Scientist: The target is PRTRC system protein C, from bacteria, and the binder is a nanobody. Residues are numbered straight along each chain.
Target sequence: MALQVSGLPRKFEIKVGGTITTVDDPNPSLTPENVRDLLAVTYPEITSGSVQGPEMKKDCVLYKITSVVGVKG
Starting nanobody: QVQLQESGGGTVQPGGSLKLSCSAAPESTGNIAFMGWFRQAPGQEREFVAGILIAKGKTYYADSVKGRFTISRDNAMNAVYLQMNSVKAEDTAVYYCAAITRNIYGGHLSFTNYWGQGTQVTVSS

Folding the sequences together gives this model.
């Protein structure tokens, strides 16, 4: 039996100012919620945002981080 | 370039305590977003133990160490400590300090991981 999970990189997708940004995994040993919090230092709109996934893609495991829903200026 | 120096490893009895220290050179700390501890036992993958967001102070722990280990940082934000209490045989491993720097080049956000050389912790009776 071959486990394929360890061979696929994680990717994190966020929406910033109407632009979708995909960020490479900062550290594969961090939980996705740890990654969200690390990214929030740079992208404060995702602070406490929901982490959706994993979504298995052909060449990666994708997580999507939703921003906090609210009125944008 | 971040250079990390670990200390504090050694042999400890089950149920005992040990404190690990890790420092980064002061000139490199401005870009460090996250510091933490990882460990690797022989034949195992390196696993996360504990970490801290340097600016905010928020801490994170692997389930296997919650309630027993505490991570903290010094006031200068250039060192982190791992207080290991109630240690178990399963905690035996090489413990690596890690720092994650946040980098923006050409408008692109990226992260770089820096690792210490590792310090051995052995839990034996």
């Amino acid at each position: 039996m071959a486990l394929q999970v360890s061979g696929l990189p994680r990717k994190f997708e966020i929406k910033v100012g109407g632009t979708i940004t995909t960020v490479d995994d900062p550290n594969p040993s961090l939980t996705p919620e740890n990654v969200r919090d690390l990214l929030a230092v740079t992208y404060p709109e995702i602070t406490s945002g929901s982490v959706q996934g994993p979504e298995m893609k052909k060449d990666c495991v994708l997580y999507k981080i939703t921003s906090v829903v609210g009125v944008k200026g | 370039q971040v250079q990390l120096q670990e200390s504090g490893g050694g042999t400890v009895q089950p149920g005992g305590s040990l404190k690990l220290s890790c420092s980064a050179a002061p000139e490199s700390t401005g870009n460090i977003a996250f510091m933490g501890w990882f460990r690797q036992a022989p034949g195992q993958e390196r696993e996360f133990v504990a970490g801290i967001l340097i600016a905010k102070g928020k801490t994170y722990y692997a389930d296997s160490v919650k309630g027993r280990f505490t991570i903290s940082r010094d006031n200068a934000m250039n060192a982190v400590y791992l207080q290991m209490n109630s240690v178990k045989a399963e905690d035996t491993a090489v413990y690596y300090c890690a720092a994650i720097t946040r980098n923006i080049y050409g408008g692109h956000l990226s992260f770089t991981n820096y690792w210490g050389q590792g310090t051995q912790v052995t839990v034996s009776s």

Colleague: Everything here, structures and binding outcomes alike, is computed; none of it has been measured.

Scientist: The starting nanobody is the first template. The first candidate carries A33F/N113W. In the template, A33 in CDR1 only grazes the target's L38. N113 in CDR3 does more: its side chain hydrogen-bonds to the backbone of the target's P26 and to N27, and it also rests against N27. Judge the A33F/N113W variant: does binding to the target drop?

Colleague: Yes, it is predicted to drop, and by a lot, so the template stays as it was. The model can't place this candidate on the target with confidence, so there are no new contacts to read. Tryptophan is far bulkier than asparagine and probably can't reproduce its hydrogen bonds, but with two replacements made together, the blame can't be divided.

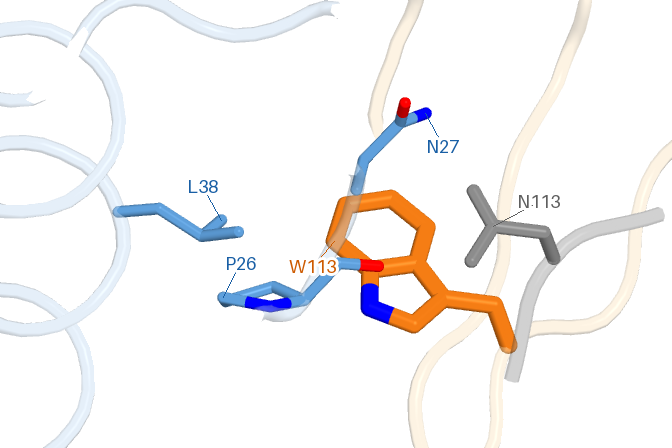
Close-up of N113W with target residues P26, N27 and L38; the old side chain is gray, the new one orange and the target's residues blue. The close-ups each come from a single predicted structure, whose polar contacts are dashed; the description keeps to bonds found in a majority of the models.

Scientist: Next is A33L/T101V on the same template. A33 still has only that faint touch on L38, and T101, in CDR3, has no steady contact with the target. Will the target be bound less tightly after A33L/T101V?

Colleague: No, more tightly, according to the prediction. It is a plain improvement, and both replacements go into the template. L33 now lies against the target's L38 and V41, while V101 still touches nothing steadily. Elsewhere the binder's L109 gains V23 but lets go of T42, F38 loses N27, and F48 loses S29. The likely reason is that leucine offers a larger greasy surface than alanine to two greasy target residues. What T101V adds can't be told from this pair.

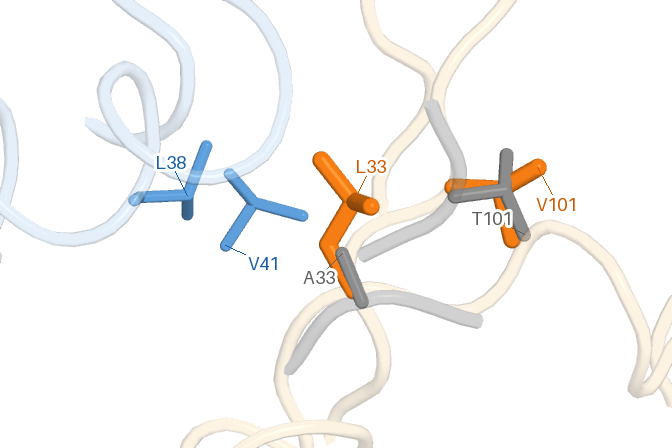
Close-up of A33L and T101V, with target residues L38 and V41.

Scientist: With that as the template, take K58N/L109I. K58, in CDR2, forms a salt bridge with the target's D37, though it also sits near the like charge of R36. L109, in CDR3, packs against V23 and Y43. Suppose someone swapped in both. Would that be an upgrade for binding?

Colleague: No, a downgrade is predicted, of plain size, and the template is kept. N58 has no steady contact with the target. I109 keeps Y43 and regains T42, but loses V23. The binder's Y60 also comes away from N34, while K56 picks up V41. Asparagine carries no charge, so it can't replace the salt bridge to D37. That may be much of the loss, though the change at 109 could contribute too.

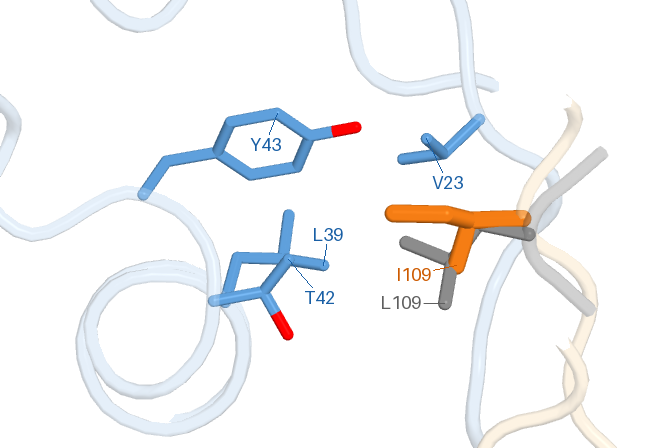
Close-up of L109I, with target residues V23, L39, T42 and Y43.

Scientist: Now a single replacement, F34A. F34 sits in CDR1 and packs on the target's L30 and L38. How does F34A look for binding?

Colleague: Poor; binding is predicted to weaken plainly, and F34 stays in the template. A34 makes only a marginal contact with L38 and none with L30. Two neighbors lose ground as well: the binder's F48 no longer reaches L30, and I100 no longer reaches N27. This replacement came alone, so the result belongs to position 34. Alanine is probably too small to cover the greasy surface that the phenylalanine ring covered.

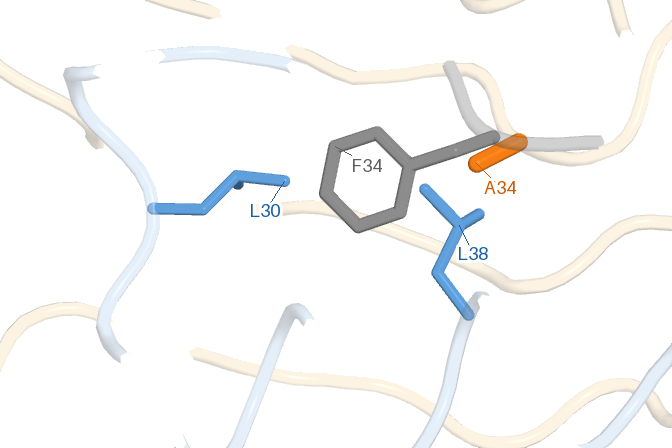
Close-up of F34A, with target residues L30 and L38.

Scientist: Another single one: T59L, in CDR2. T59 makes no steady contact with the target. Does the T59L variant bind the target more tightly than the running best does?

Colleague: Yes, more tightly, by prediction. The gain is plain, and T59L joins the template. L59 doesn't touch the target steadily either, so whatever it does must be indirect. Around it, the binder's F38 gains N27 and L30, and L53 gains V41, while F111 gives up L38. Those shifts may account for the gain, but the contacts don't show how residue 59 brings them about.

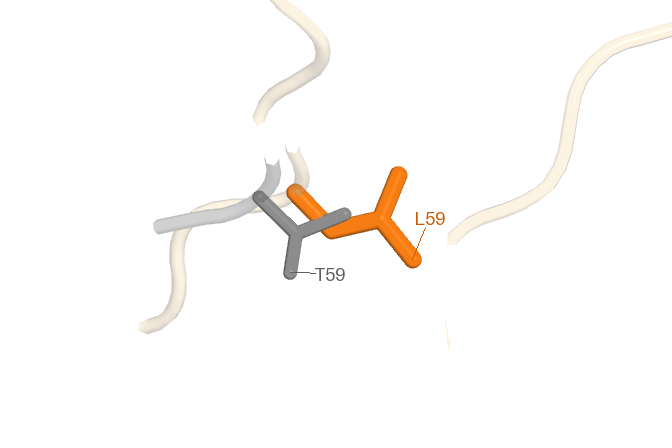
Close-up of T59L, with no target residue close enough to be drawn.

Scientist: On that updated template, L53S/L109P. L53, in CDR2, now packs on the target's D37, L38 and V41. L109 packs on V23, T42 and Y43. Might this variant be expected to bind the target more poorly?

Colleague: Yes, much poorer binding is expected, and the template is unchanged. The model finds no trustworthy placement for the complex, so the new contacts are unknown. Serine is small and polar where leucine was large and greasy, which probably hurts at 53. Proline at 109 may hurt as well, and this pair can't separate the two.

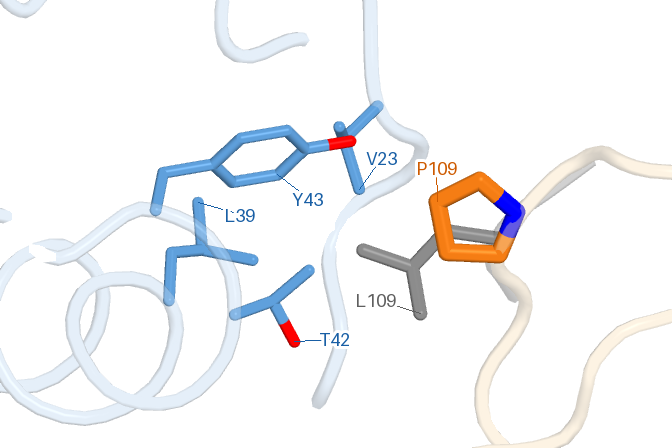
Close-up of L109P, with target residues V23, L39, T42 and Y43.

Scientist: G57D/S110T next. G57 is in CDR2 and S110 in CDR3, and neither makes steady contact with the target. Judge the G57D/S110T variant: does binding to the target drop?

Colleague: No, it is predicted to climb. The improvement is plain, and both replacements enter the template. D57 and T110 still make no steady contact, and no other contact changes either. So the contacts leave this gain unexplained, and nothing shows which of the two matters.

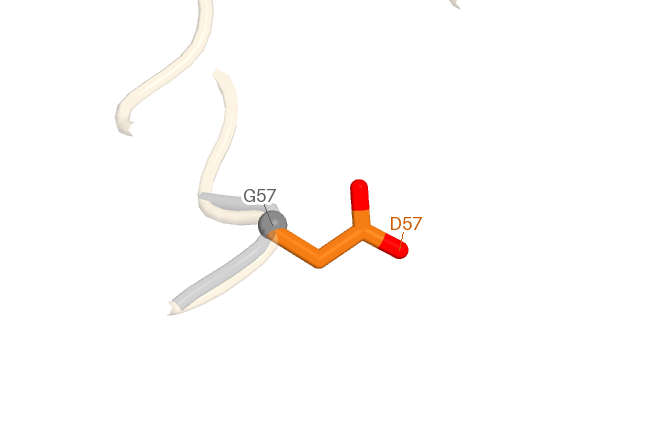
Close-up of G57D, with no target residue close enough to be drawn.

Scientist: Then G30P/N103H, from CDR1 and CDR3, again two residues without steady target contacts. Will the target be bound less tightly after that?

Colleague: No, about equally tightly, as far as the prediction can tell, so the template stays put. P30 and H103 don't contact the target steadily either, which fits a result this flat.

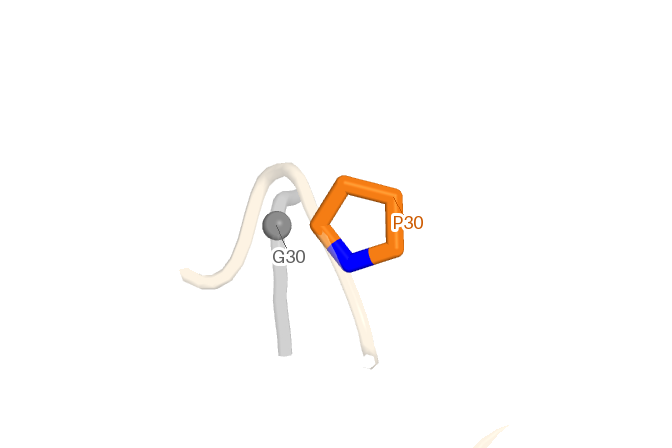
Close-up of G30P, with no target residue close enough to be drawn.

Scientist: F111I/N113D goes back to residues that do touch. F111, in CDR3, packs on the target's P26 and L39. N113 still has its hydrogen bonds to the backbone of P26 and to N27, along with its packing on N27. Would swapping in both be an upgrade for binding?

Colleague: No, a large downgrade is predicted, and the template holds. Once more the complex can't be placed with confidence. Aspartate is close to asparagine in size but brings a negative charge, which may upset the hydrogen bonding around P26 and N27. Isoleucine also lacks the phenylalanine ring, so position 111 may share the blame.

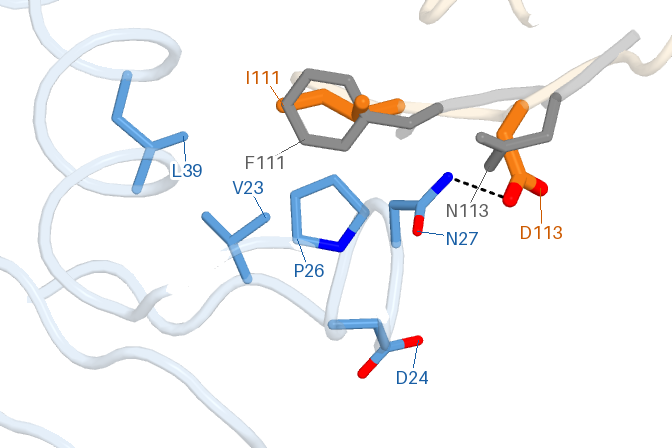
Close-up of F111I and N113D, with target residues V23, D24, P26, N27 and L39.

Scientist: Here is N103H by itself, with N103 still free of steady target contact. How does N103H look for binding?

Colleague: Unremarkable, with predicted binding about unchanged, so it isn't carried forward. H103 makes no steady contact. Taken with the earlier pair, this suggests that neither G30P nor N103H matters much here.

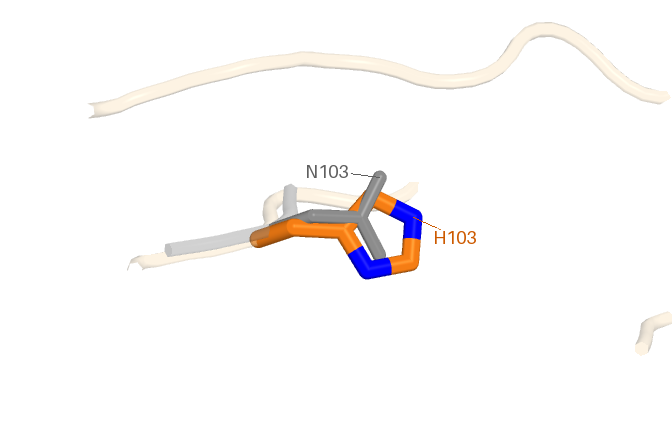
Close-up of N103H, with no target residue close enough to be drawn.

Scientist: F34N/L109Q: F34 packs on the target's L30 and L38, and L109 on V23, T42 and Y43. Does this variant bind the target more tightly than the running best does?

Colleague: No, far less tightly, by prediction, and the template remains. No reliable placement comes out, so the new contacts can't be described. Both replacements put a polar amide where a greasy side chain faced largely greasy residues, and that mismatch is the likely problem. How much each one costs is unknown.

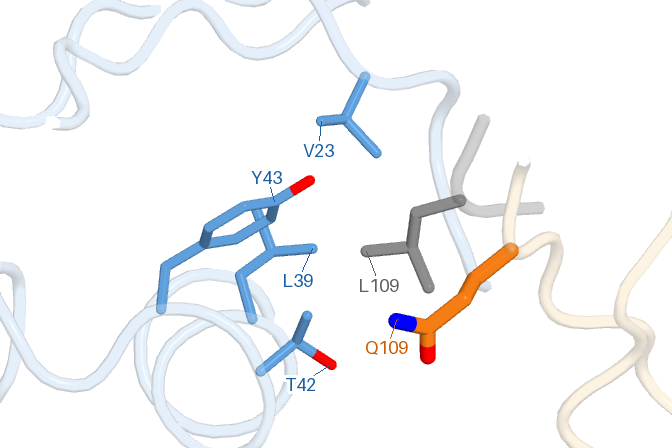
Close-up of L109Q, with the variant laid onto the earlier design's pose and target residues V23, L39, T42 and Y43 drawn.

Scientist: L33Y/L109P returns to two familiar positions. L33 packs on L38 and V41, and L109 on V23, T42 and Y43. Might this variant be expected to bind the target more poorly?

Colleague: Yes, much more poorly, and the template is kept. Y33 looks good on paper: it still packs on L38 and V41, and it adds hydrogen bonds to the backbone of L38 and to T42. P109, however, keeps only Y43, and the binder's Y60 loses N34. The smaller proline probably gives up too much greasy contact, though a hidden cost of the tyrosine can't be excluded. New hydrogen bonds clearly don't guarantee a better prediction.

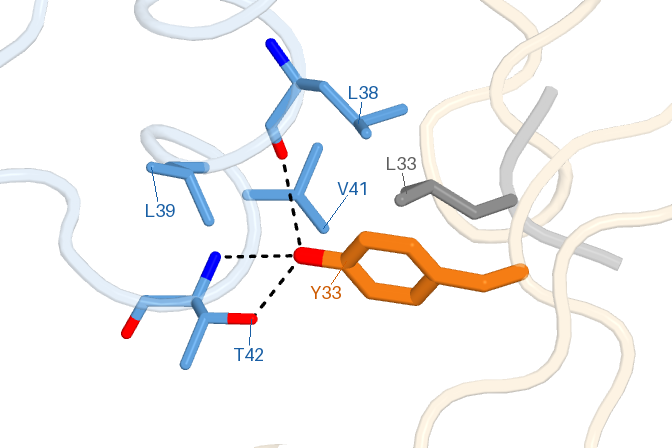
Close-up of L33Y, with target residues L38, L39, V41 and T42.

Scientist: L33W/Y60R now. L33 has the same two partners, L38 and V41. Y60, in CDR2, packs on the target's N34 and D37 and hydrogen-bonds to D37. Judge the L33W/Y60R variant: does binding to the target drop?

Colleague: Yes, it is predicted to drop sharply, so nothing changes in the template. There is no dependable pose to read contacts from. Tryptophan is much larger than leucine and may simply not fit, but losing the tyrosine at 60 could matter as much.

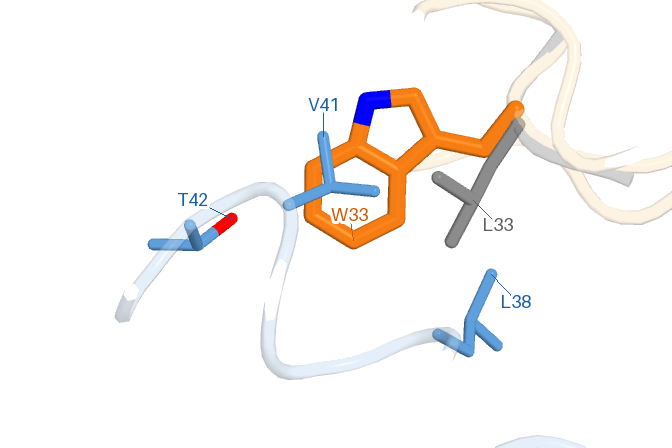
Close-up of L33W, with target residues L38, V41 and T42.

Scientist: And L53Y/I100L? L53 packs on D37, L38 and V41, while I100, in CDR3, packs on N27. Will the target be bound less tightly?

Colleague: Yes, far less tightly, the prediction says, and the template stands. The pose is again too uncertain to give new contacts. Isoleucine to leucine is a small change in chemistry, whereas tyrosine is bulkier and more polar than leucine, so position 53 is the likelier culprit. That remains a guess, since neither was tried alone.

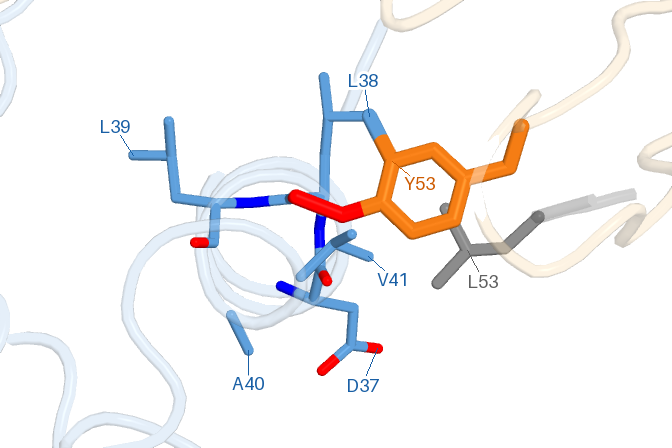
Close-up of L53Y, with target residues D37, L38, L39, A40 and V41.

Scientist: Y60P/R102S affects two hydrogen bonds: Y60 bonds to D37 as well as packing on N34 and D37, and R102, in CDR3, bonds to T42. Suppose someone swapped in both. Would that be an upgrade for binding?

Colleague: No, a large downgrade is predicted, and the template keeps both residues. P60 has only a slight contact with N34, and S102 only a slight one with T42. The binder's K58 ends up near the like charge of R36, F34 loses L38, and L53 loses V41. Losing both hydrogen bonds is a likely cause, but the pair doesn't say which loss costs more.

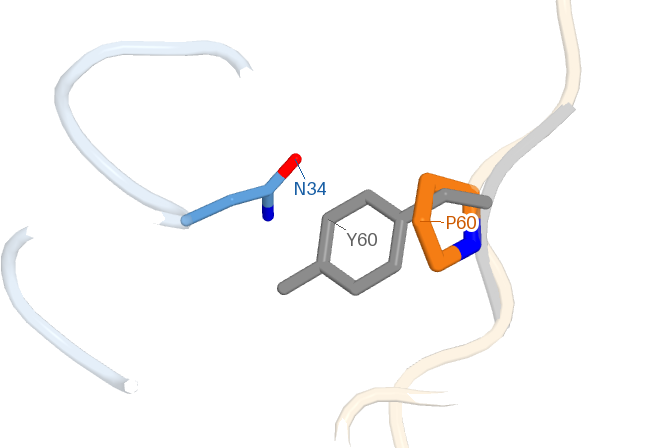
Close-up of Y60P, with the old binder laid onto the new pose and target residue N34 drawn.

Scientist: L33V/L109F keeps both positions greasy. L33 packs on L38 and V41, and L109 on V23, T42 and Y43. How does it look for binding?

Colleague: Poor; binding is predicted to fall a long way, and the template is unchanged. V33 keeps L38 but loses V41, and F109 keeps T42 and Y43 but loses V23. The binder's I100 and F111 gain L38, while F34 loses L38, L53 loses D37 and Y60 loses N34. Valine is shorter than leucine and phenylalanine bulkier, so the likely trouble is size rather than greasiness.

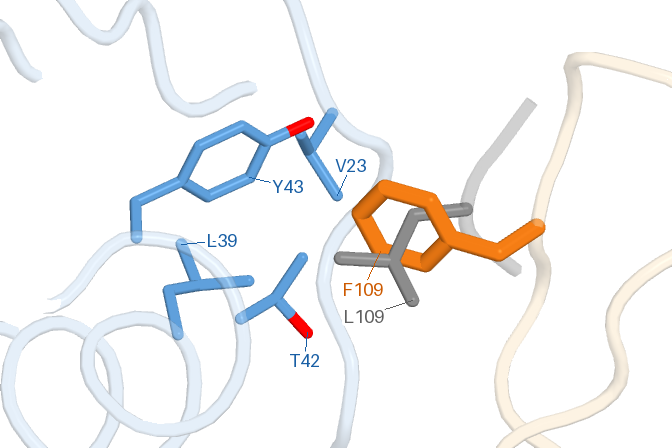
Close-up of L109F, with target residues V23, L39, T42 and Y43.

Scientist: Last, L33I/F34I, side by side in CDR1. L33 packs on L38 and V41, F34 on L30 and L38. Does this variant bind the target more tightly than the running best does?

Colleague: No, much less tightly, by prediction, and the template stands. I33 keeps both of its partners. I34 keeps L38 but loses L30, and the binder's F111 gains L38. Isoleucine is smaller than phenylalanine and has no ring, which may explain the lost contact. Still, so large a fall is more than these modest contact changes explain.

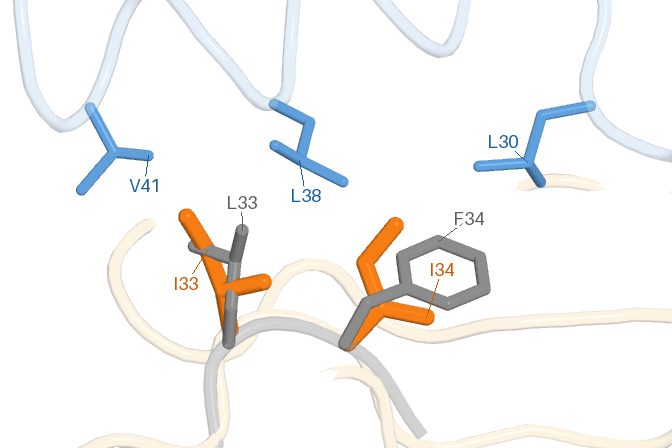
Close-up of L33I and F34I, with target residues L30, L38 and V41.

Scientist: So which design comes out best?

Colleague: The template set by G57D/S110T. It carries A33L, T101V, T59L, G57D and S110T, and it is predicted to bind far better than the starting nanobody.
Best design: QVQLQESGGGTVQPGGSLKLSCSAAPESTGNILFMGWFRQAPGQEREFVAGILIAKDKLYYADSVKGRFTISRDNAMNAVYLQMNSVKAEDTAVYYCAAIVRNIYGGHLTFTNYWGQGTQVTVSS

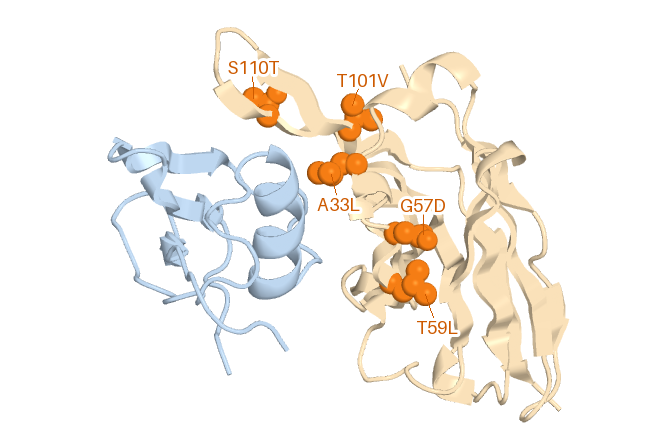
The whole final complex, with the target in pale blue, the binder in pale orange, and the side chains that differ from the start as orange spheres.

Scientist: What does this target want from a binder, then?

Colleague: Mostly a well-fitted greasy surface, framed by a few polar contacts. The predictions favor leucine at 33, against L38 and V41. Phenylalanine, tyrosine, tryptophan, valine and isoleucine all appeared there in losing candidates, though always with a second replacement. They favor phenylalanine at 34, against L30 and L38. Alanine alone weakens it, and asparagine and isoleucine appeared only in losing pairs.

Scientist: And the other greasy positions?

Colleague: Leucine at 53, against D37, L38 and V41, and leucine at 109, against V23, T42 and Y43. At 109, isoleucine, proline, glutamine and phenylalanine all came in losing pairs, so shape seems to count as well as greasiness. Phenylalanine at 111, against P26 and L39, also looks worth keeping, on the evidence of one pair.

Scientist: Which polar residues matter?

Colleague: N113 for P26 and N27, Y60 for N34 and D37, K58 for its salt bridge with D37, and R102 for T42. Each was replaced only alongside something else, so their individual worth is likely but unproven, even within the predictions.

Scientist: What should a designer avoid?

Colleague: The predictions argue against shrinking F34, putting polar side chains in the greasy positions, and giving up the polar partners of P26, N27 and D37. They also advise against judging by contacts alone. T59L helps without touching the target, as does the G57D/S110T pair, while N103H does next to nothing. Positions away from the interface are worth trying, preferably one at a time, so that each result has a clear owner.